Minibinder variants against a Myxococcota VWFA domain-containing protein

The target was a VWFA domain-containing protein from Myxococcota.

Target sequence: MKHTTANLGRGTTCAAIAVALGLAACGGDDDGRGTAGGSGISSIGSQGGGSQESGGTAVESDGGEADSAGESLGEGGTTPLFDLGSADDGTGPTPDDGCKRVDFLFVIDNSVSMQDNQASLVGAFPGFMDAIAATLSADSDYHIMVTDTDAWGRCNTVNGFVGNDPSSNTCDNYIKTTAFEECDAVRGAGVIHPAGQYSSDALCTLAGGNRYIEPGEPDLGAAFACVATVGVAGHPSERPMDGMIAALSPELNMAGACNEGFLRDDALLVVAFVSDDPNYEDSGTPQEWYDAVVDAKLGDPSSVVVLGLTPAWDGCATSGQTRGEHWAEFVGLWGDHGVHGNVCGTAEEYVAFFQSAVSTIDQACDDYNPPG

Starting minibinder sequence: MKKIPEELQEDIYADLGDLIKRALEHGDTHKLSDIADDVIRRYGLDDLTEEDVLDNFKEYIAQ

The two are predicted to dock like this:
């Protein structure tokens, strides 16, 4: 029997793990954060926001082309992209006809040693969303969903882990005592009840009533901090790409499913994944992961931006065999829509990485032609 | 080195043995540390250190 649980629940074991988290080795000080996160960090300097404000070329100067027929007209039952009623008349036009909707999927590694990484992500998020709002539109229609990398879903406790055996009933007492829903144990489902060591350990009541954050959330930063602090009780067979693909699947996004309504055909998809795993256990190959995401977006790779914080060539990874070449290959398949950074960077490097991603998202939105 | 109890070894290595072998072959000390911490937590091995568990892994592979 897999769980010899008598002494497992003591925080002492978690304290030993907290000592292992003192492996500041993952935080690899001096791993050349300015160079190691190069592509992501360098991008910050090129687009530190404000560039679209200087685009004061009002659509009005086009004279006569106001009916811009031919583009995205007819799709989505309305023309919010045709939004002549934009309230932002004071500073600059928001000429973004290609991207009023953005779906953000954060795939967050919940294995041991990810505590500081999650804190850095949560710290970077408010500034990232402020920059997105300033760049794209103050009234962007965003969805923000978090999923983790657990091989068997989120059925973890301090005293037990589900492991590889789906028939294991180690979760029974945990589920009963915390009132988890069925979707809390489904890989790829949006996280709203993080549990286990160093998690928020609470039900994150989201204003929209879904397993993702929507416009109208009273405190976006607090909501994200709740769902994104997924904790470190995950199984070491980490499957970020299996989790990502499940989260985007029709099975989870159809009516009545865990992620219903999250993935929209006419939204830019931004996938941000954060993992210190070298990628041993995911199904498939980087090309197959790319193909799955493109399939989820109606065959249109221009509708996707991929942001990866993973082991890099510097002090976060071990030998070159463990530096996450699969991650580099996957992010690289996205070309100008991919940004790759170092998961072991400092909190400031996390801020820089996400700030650099704003320009990539803005360019992707400018180029994006939603279906219809 | 303290030993992982024999009655747990079959379950541990059925679950993680292939992953441990891959991590050892790659010299991936970060991944090995993560696996060892998982084993300690999941099986309640609070009297073993991470180093003890890693030594057990190396001994298993050497068989």
């Amino acid at each position: 029997m897999k769980h010899t649980t008598a002494n497992l629940g003591r925080g002492t074991t978690c304290a030993a793990i907290a000592v292992a988290l003192g492996l500041a080795a993952c935080g690899g000080d001096d791993d050349g954060r300015g160079t190691a996160g190069g592509s992501g960090i360098s991008s910050i300097g090129s687009q530190g926001g404000g560039s679209q404000e200087s685009g004061g070329t009002a659509v009005e100067s086009d004279g006569g082309e106001a009916d811009s027929a031919g583009e995205s007209l007819g799709e989505g039952g309305t023309t919010p992209l045709f939004d002549l009623g934009s309230a932002d008349d004071g500073t600059g036009p928001t000429p973004d006809d290609g991207c009023k909707r953005v779906d953000f999927l954060f795939v967050i590694d919940n294995s041991v040693s990810m505590q500081d990484n999650q804190a850095s992500l949560v710290g970077a998020f408010p500034g990232f969303m402020d920059a997105i709002a300033a760049t794209l539109s103050a009234d962007s229609d965003y969805h923000i969903m978090v999923t983790d990398t657990d091989a068997w879903g989120r059925c973890n406790t301090v005293n037990g882990f589900v492991g590889n055996d789906p028939s294991s009933n180690t979760c029974d007492n945990y589920i009963k005592t915390t009132a988890f829903e069925e979707c809390d144990a489904v890989r790829g489902a949006g996280v709203i009840h993080p549990a286990g060591q160093y998690s928020s350990d609470a039900l994150c009541t989201l204003a929209g009533g879904n397993r993702y954050i929507e416009p109208g959330e009273p405190d976006l930063g607090a909501a994200f901090a709740c769902v994104a602090t997924v904790g470190v009780a995950g199984h070491p067979s980490e499957r970020p790409m299996d989790g990502m693909i499940a989260a985007l699947s029709p099975e989870l996004n159809m009516a009545g499913a865990c992620n219903e309504g999250f993935l929209r055909d006419d939204a830019l998809l931004v996938v941000a994944f954060v993992s210190d795993d070298p990628n041993y256990e995911d199904s498939g190959t980087p090309q197959e992961w790319y193909d799955a995401v493109v399939d989820a977006k109606l065959g249109d790779p221009s509708s996707v931006v991929v942001l990866g914080l993973t082991p890099a060539w510097d002090g976060c990874a071990t030998s070159g065999q463990t530096r996450g070449e699969h991650w580099a290959e996957f992010v690289g398949l996205w070309g100008d829509h991919g940004v790759h950074g170092n998961v072991c960077g400092t909190a400031e490097e996390y801020v820089a990485f996400f700030q650099s991603a704003v320009s990539t998202i803005d360019q992707a939105c400018d180029d994006y032609n939603p279906p219809g | 080195m303290k030993k992982i109890p024999e009655e747990l070894q079959e379950d541990i290595y059925a679950d993680l043995g292939d992953l441990i072998k891959r991590a050892l072959e790659h010299g991936d000390t970060h991944k090995l540390s993560d696996i060892a911490d998982d084993v300690i937590r999941r099986y309640g091995l609070d009297d073993l250190t991470e180093e003890d568990v890693l030594d057990n892994f190396k001994e298993y592979i050497a068989q």

Nothing here was measured; every structure and outcome was computed.

The first design combined D37M and G44V; the predicted verdict was strongly detrimental, and the starting sequence remained the baseline. Binder Asp37, in helix 2, had rested against target Val112, while loop residue Gly44 had made no stable contact. The variant could not be placed reliably, so contacts offered no explanation. Valine may have strained a loop suited to glycine, but neither change was tested alone.

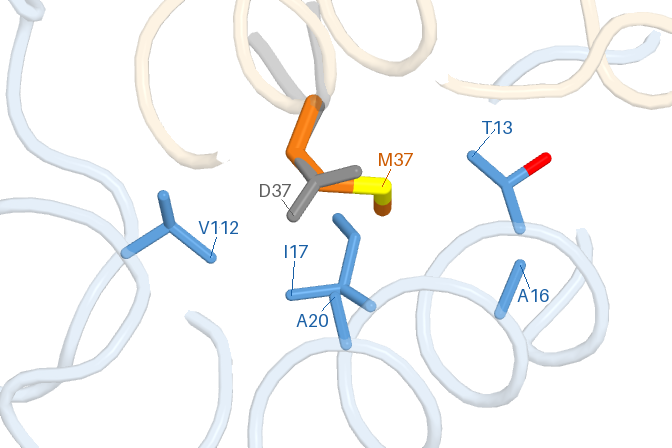
D37M overlaid on the earlier pose near target Val112, with the old side chain gray, the new one orange and target residues blue. Throughout, dashed lines are the polar contacts of just the one model drawn; some don't hold up in repeat predictions, and the text doesn't count them.

The H26R change boosted predicted affinity and became the baseline. In binder helix 1, His26 had lain against target Tyr280 and Thr322. Arg26 kept Tyr280, gave up Thr322 and formed a salt bridge with target Glu281, suggesting that a longer, positive side chain suited this acidic spot. As the binder shifted, its Leu16 met target Pro236 and its Asp15 lost a hydrogen bond to target Asn164.

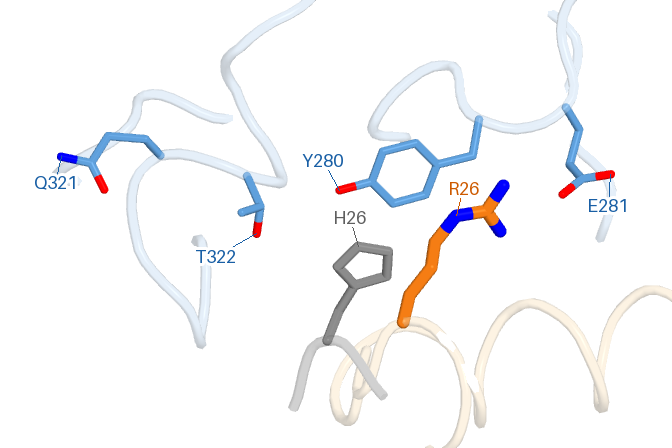
H26R with target Tyr280, Glu281, Gln321 and Thr322.

Relative to the baseline, A14T with D37F was predicted to bind about the same, and was not kept. Binder position 14, in helix 1, had no lasting contact with either side chain. Phe37 touched target Val112 as aspartate had, and binder Ile35 reached target Pro236, but the added hydrophobic surface brought no evident benefit.

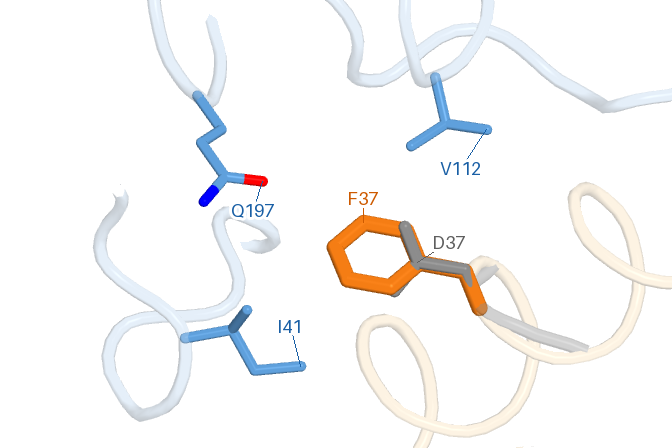
D37F with target Val112 and Gln197, the old binder overlaid on the new pose.

Given D38Y and R42Q, the binder was expected to bind better, and both helix 2 changes entered the baseline. Asp38 had contacted only target Pro236; Tyr38 spread across Gly234, His235 and Pro236. Gln42 gave up arginine's packing against target Phe161 and its hydrogen bonds to the Ala233 and Gly234 backbone. The ring's broader coverage plausibly outweighed those losses, though the changes were not separated. Binder Asp28 also gained a hydrogen bond to target Ser319, and binder Ile35 met Pro236.

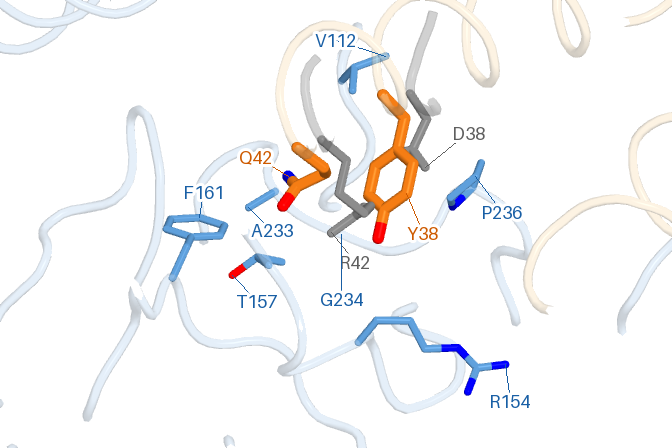
D38Y and R42Q with target Phe161, Ala233, Gly234 and Pro236.

The computed binding outcome for P5T with D46S, against the baseline, was a wash, and neither was retained. Both binder loop positions lacked steady contacts before and after. Elsewhere, binder Asp15 picked up target Phe161, and binder Asp28 lost its bond to target Ser319.

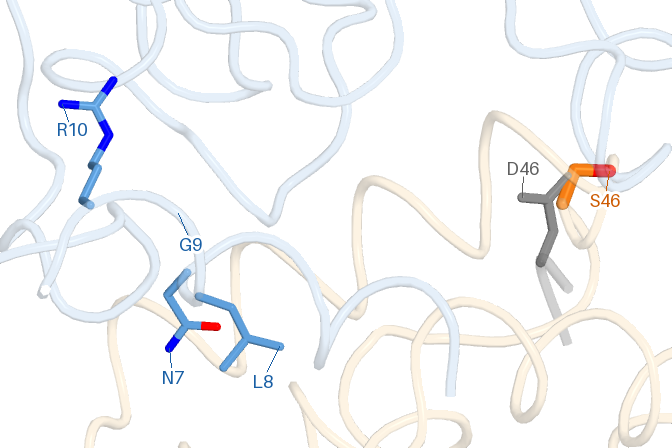
D46S with target Asn7, Leu8, Gly9 and Arg10.

Following Y38I and Y43L, the modelled binding was far weaker, and the baseline stood. Binder Ile38 kept target Pro236 and reached Phe161 but lost Gly234 and His235. Leu43, in helix 2, only grazed target Val162, where tyrosine had had no stable partner. Binder Asp15 also came away from target His235. A short, branched side chain probably covered this target loop less well than a ring, although Y43L may have contributed.

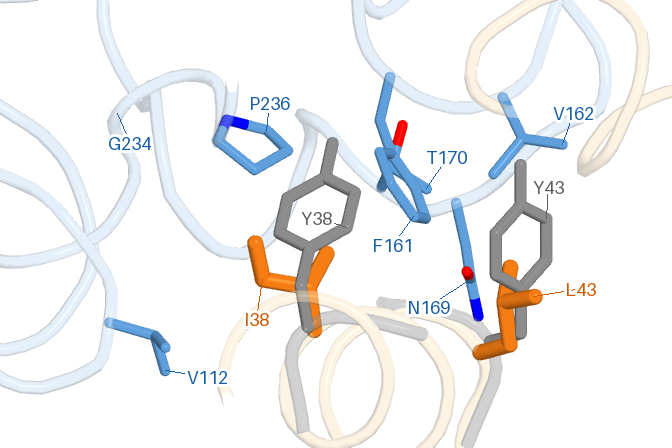
Y38I and Y43L with target Phe161, Val162, Gly234 and Pro236, the old binder overlaid on the new pose.

For the design carrying L8S and D15Y, both in helix 1, the predicted verdict was strongly detrimental, and it was dropped. Tyr15 still lay against target His235 but lacked aspartate's hydrogen bond, and binder Tyr38 slipped off target Gly234 and His235. The bulkier residue may have disturbed that patch. Position 8 made no steady target contact either way, though serine could have loosened the binder's own fold.

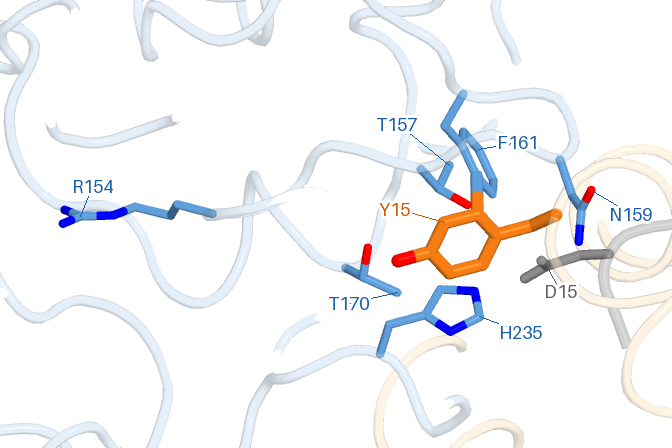
D15Y with target Phe161 and His235.

Together, Y38Q and D46F severely compromised predicted affinity and were set aside. Binder Gln38 held only target Pro236, while Phe46, like aspartate, found no partner. Packing was also lost between binder Asp15 and target His235, and between binder Asp37 and target Val112. The likelier cause was the flexible, polar glutamine replacing a broad aromatic face.

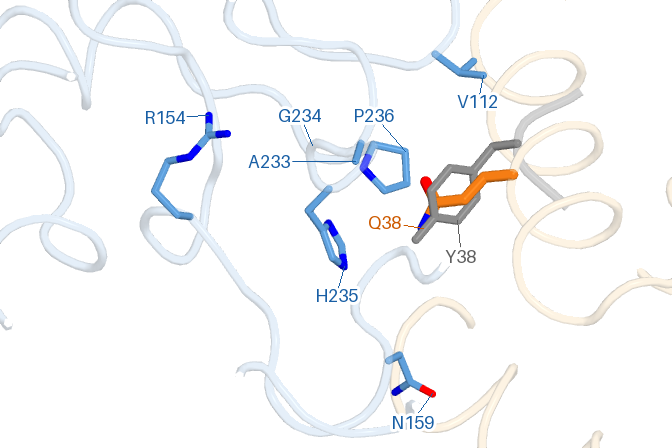
Y38Q with target Val112, Gly234, His235 and Pro236.

Compared with the baseline, D46H was predicted to bind about equally, and was not adopted. This binder loop position again engaged nothing on the target. Binder Asp28 and His30 lost their respective contacts with target Ser319 and Ala317, apparently at little cost.

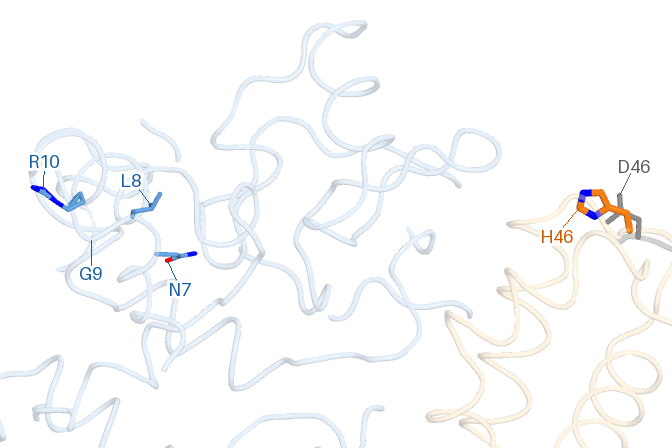
D46H with target Asn7, Leu8, Gly9 and Arg10.

With D28E and Y38Q, the binder was expected to bind far worse, so the baseline held. Its loop residue Asp28 had bonded to target Ser319, and its Tyr38 had covered target Gly234 through Pro236. No dependable pose emerged to show the new contacts. Both designs containing Y38Q fared badly, which pointed toward the missing ring without clearing D28E.

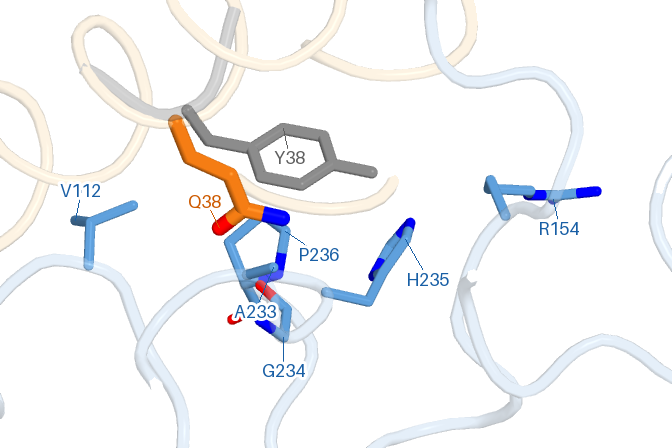
Y38Q overlaid on the earlier pose, with target Gly234, His235 and Pro236.

The predicted outcome for D28T with D34N, against the baseline, was a large loss, and both were discarded. Binder Asp34, in helix 2, had touched target Val112 while sitting near the like charges of Glu238 and Asp276. Asparagine might have eased that repulsion, yet the variant had no trustworthy placement. The contacts left the loss unexplained, and either aspartate could have mattered.

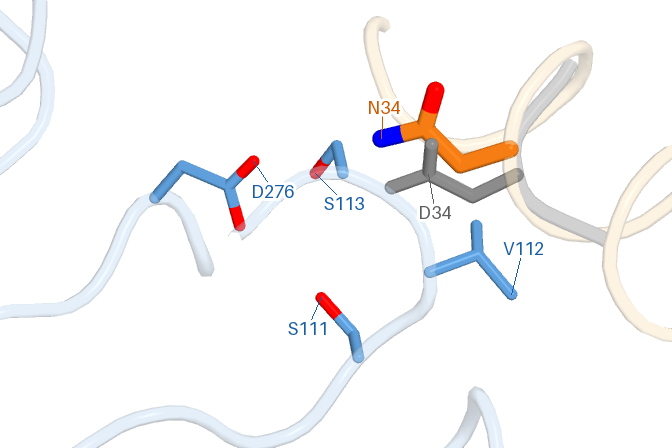
D34N overlaid on the earlier pose, with target Ser111, Val112, Ser113 and Asp276.

After E7D and D34E, modelled binding was about as strong as before, leaving the baseline unchanged. Binder position 7, in helix 1, stayed without a stable contact. Glu34 kept target Val112 and added a hydrogen bond to Ser111, but remained near Glu238 and Asp276. The longer acid seemed to be tolerated without offering an advantage.

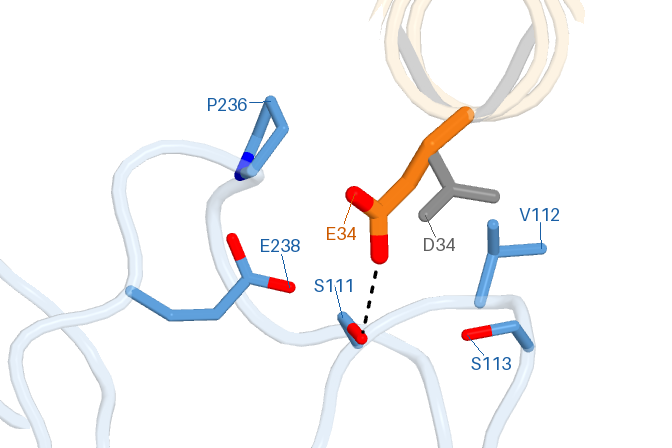
D34E with target Ser111, Val112 and Glu238, the old binder overlaid on the new pose.

Another design paired T29E with D34E; the computed verdict was inconsequential, and it was not carried forward. Binder Thr29, in helix 2, had only brushed target Ser319, and glutamate lost even that. Glu34 again bonded to target Ser111 with the same acidic neighbours, consistent with either acid serving here.

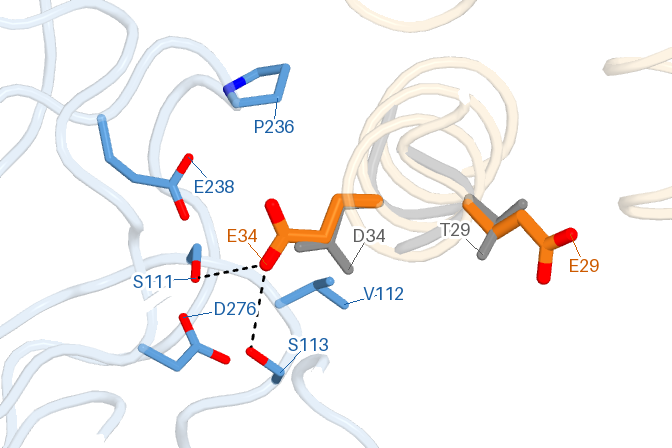
T29E and D34E with target Ser111, Glu238 and Asp276, the old binder overlaid on the new pose.

The D37I and Y38W changes raised predicted affinity and were both kept. Binder Ile37 lay against target Val112, as aspartate had. Trp38 packed against target Val112, His235 and Pro236 and added hydrogen bonding to the backbone of Ala233 and Gly234. The indole, with its larger face and NH donor, probably fitted this site better than tyrosine, although its contribution was not isolated from isoleucine's. The bond from binder Asp28 to target Ser319 was lost, again appearing dispensable.

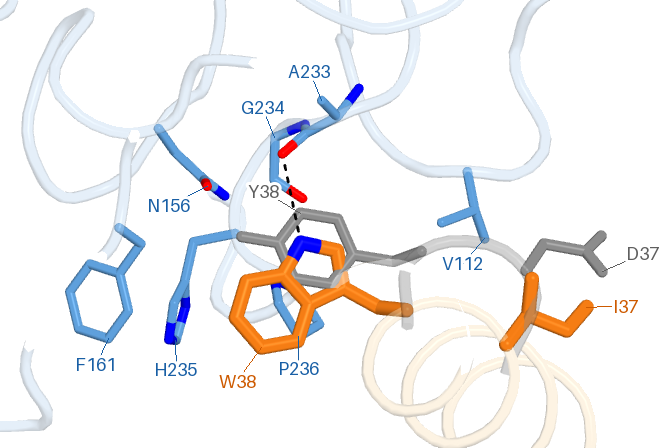
D37I and Y38W with target Val112, Ala233, Gly234, His235 and Pro236.

That design was the best overall. It differed from the start by H26R, D37I, D38W and R42Q, had a confidently modelled interface, and was predicted to bind far better.

Final sequence: MKKIPEELQEDIYADLGDLIKRALERGDTHKLSDIAIWVIRQYGLDDLTEEDVLDNFKEYIAQ

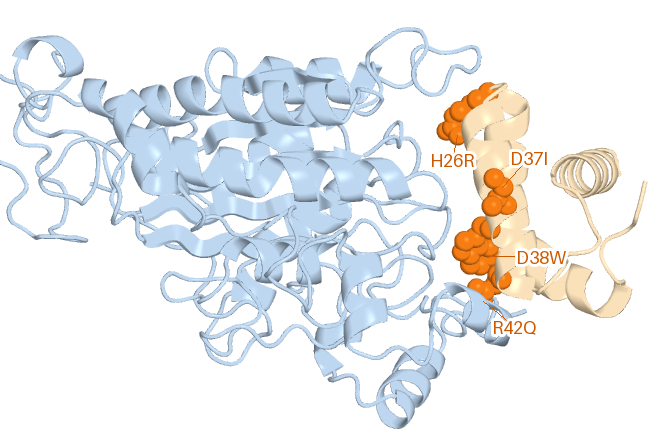
The final complex, with the target pale blue, the binder pale orange and side chains that differ from the start as orange spheres.

The predictions favored a large aromatic residue at binder position 38, ideally tryptophan, against target Val112 and the loop from Ala233 to Pro236. Hydrophobic binder residues Leu16, Leu19 and Ile35 shared Pro236. Arginine was favored over histidine at position 26, joining binder Arg22 at target Glu281. Binder Lys31, never varied, paired with target Glu238 and Asp277.

The best model also retained binder Asp15 bonded to target His235, Asp28 paired with target Arg323, and His30 bonded to target Asp276. Binder position 34 accepted either acid, and position 37 accepted aspartate, phenylalanine or isoleucine beside target Val112. Position 46 offered no gain. The predictions argued against isoleucine or glutamine at 38 and against D37M with G44V, L8S with D15Y, and D28T with D34N, though all these cautions rested on paired changes.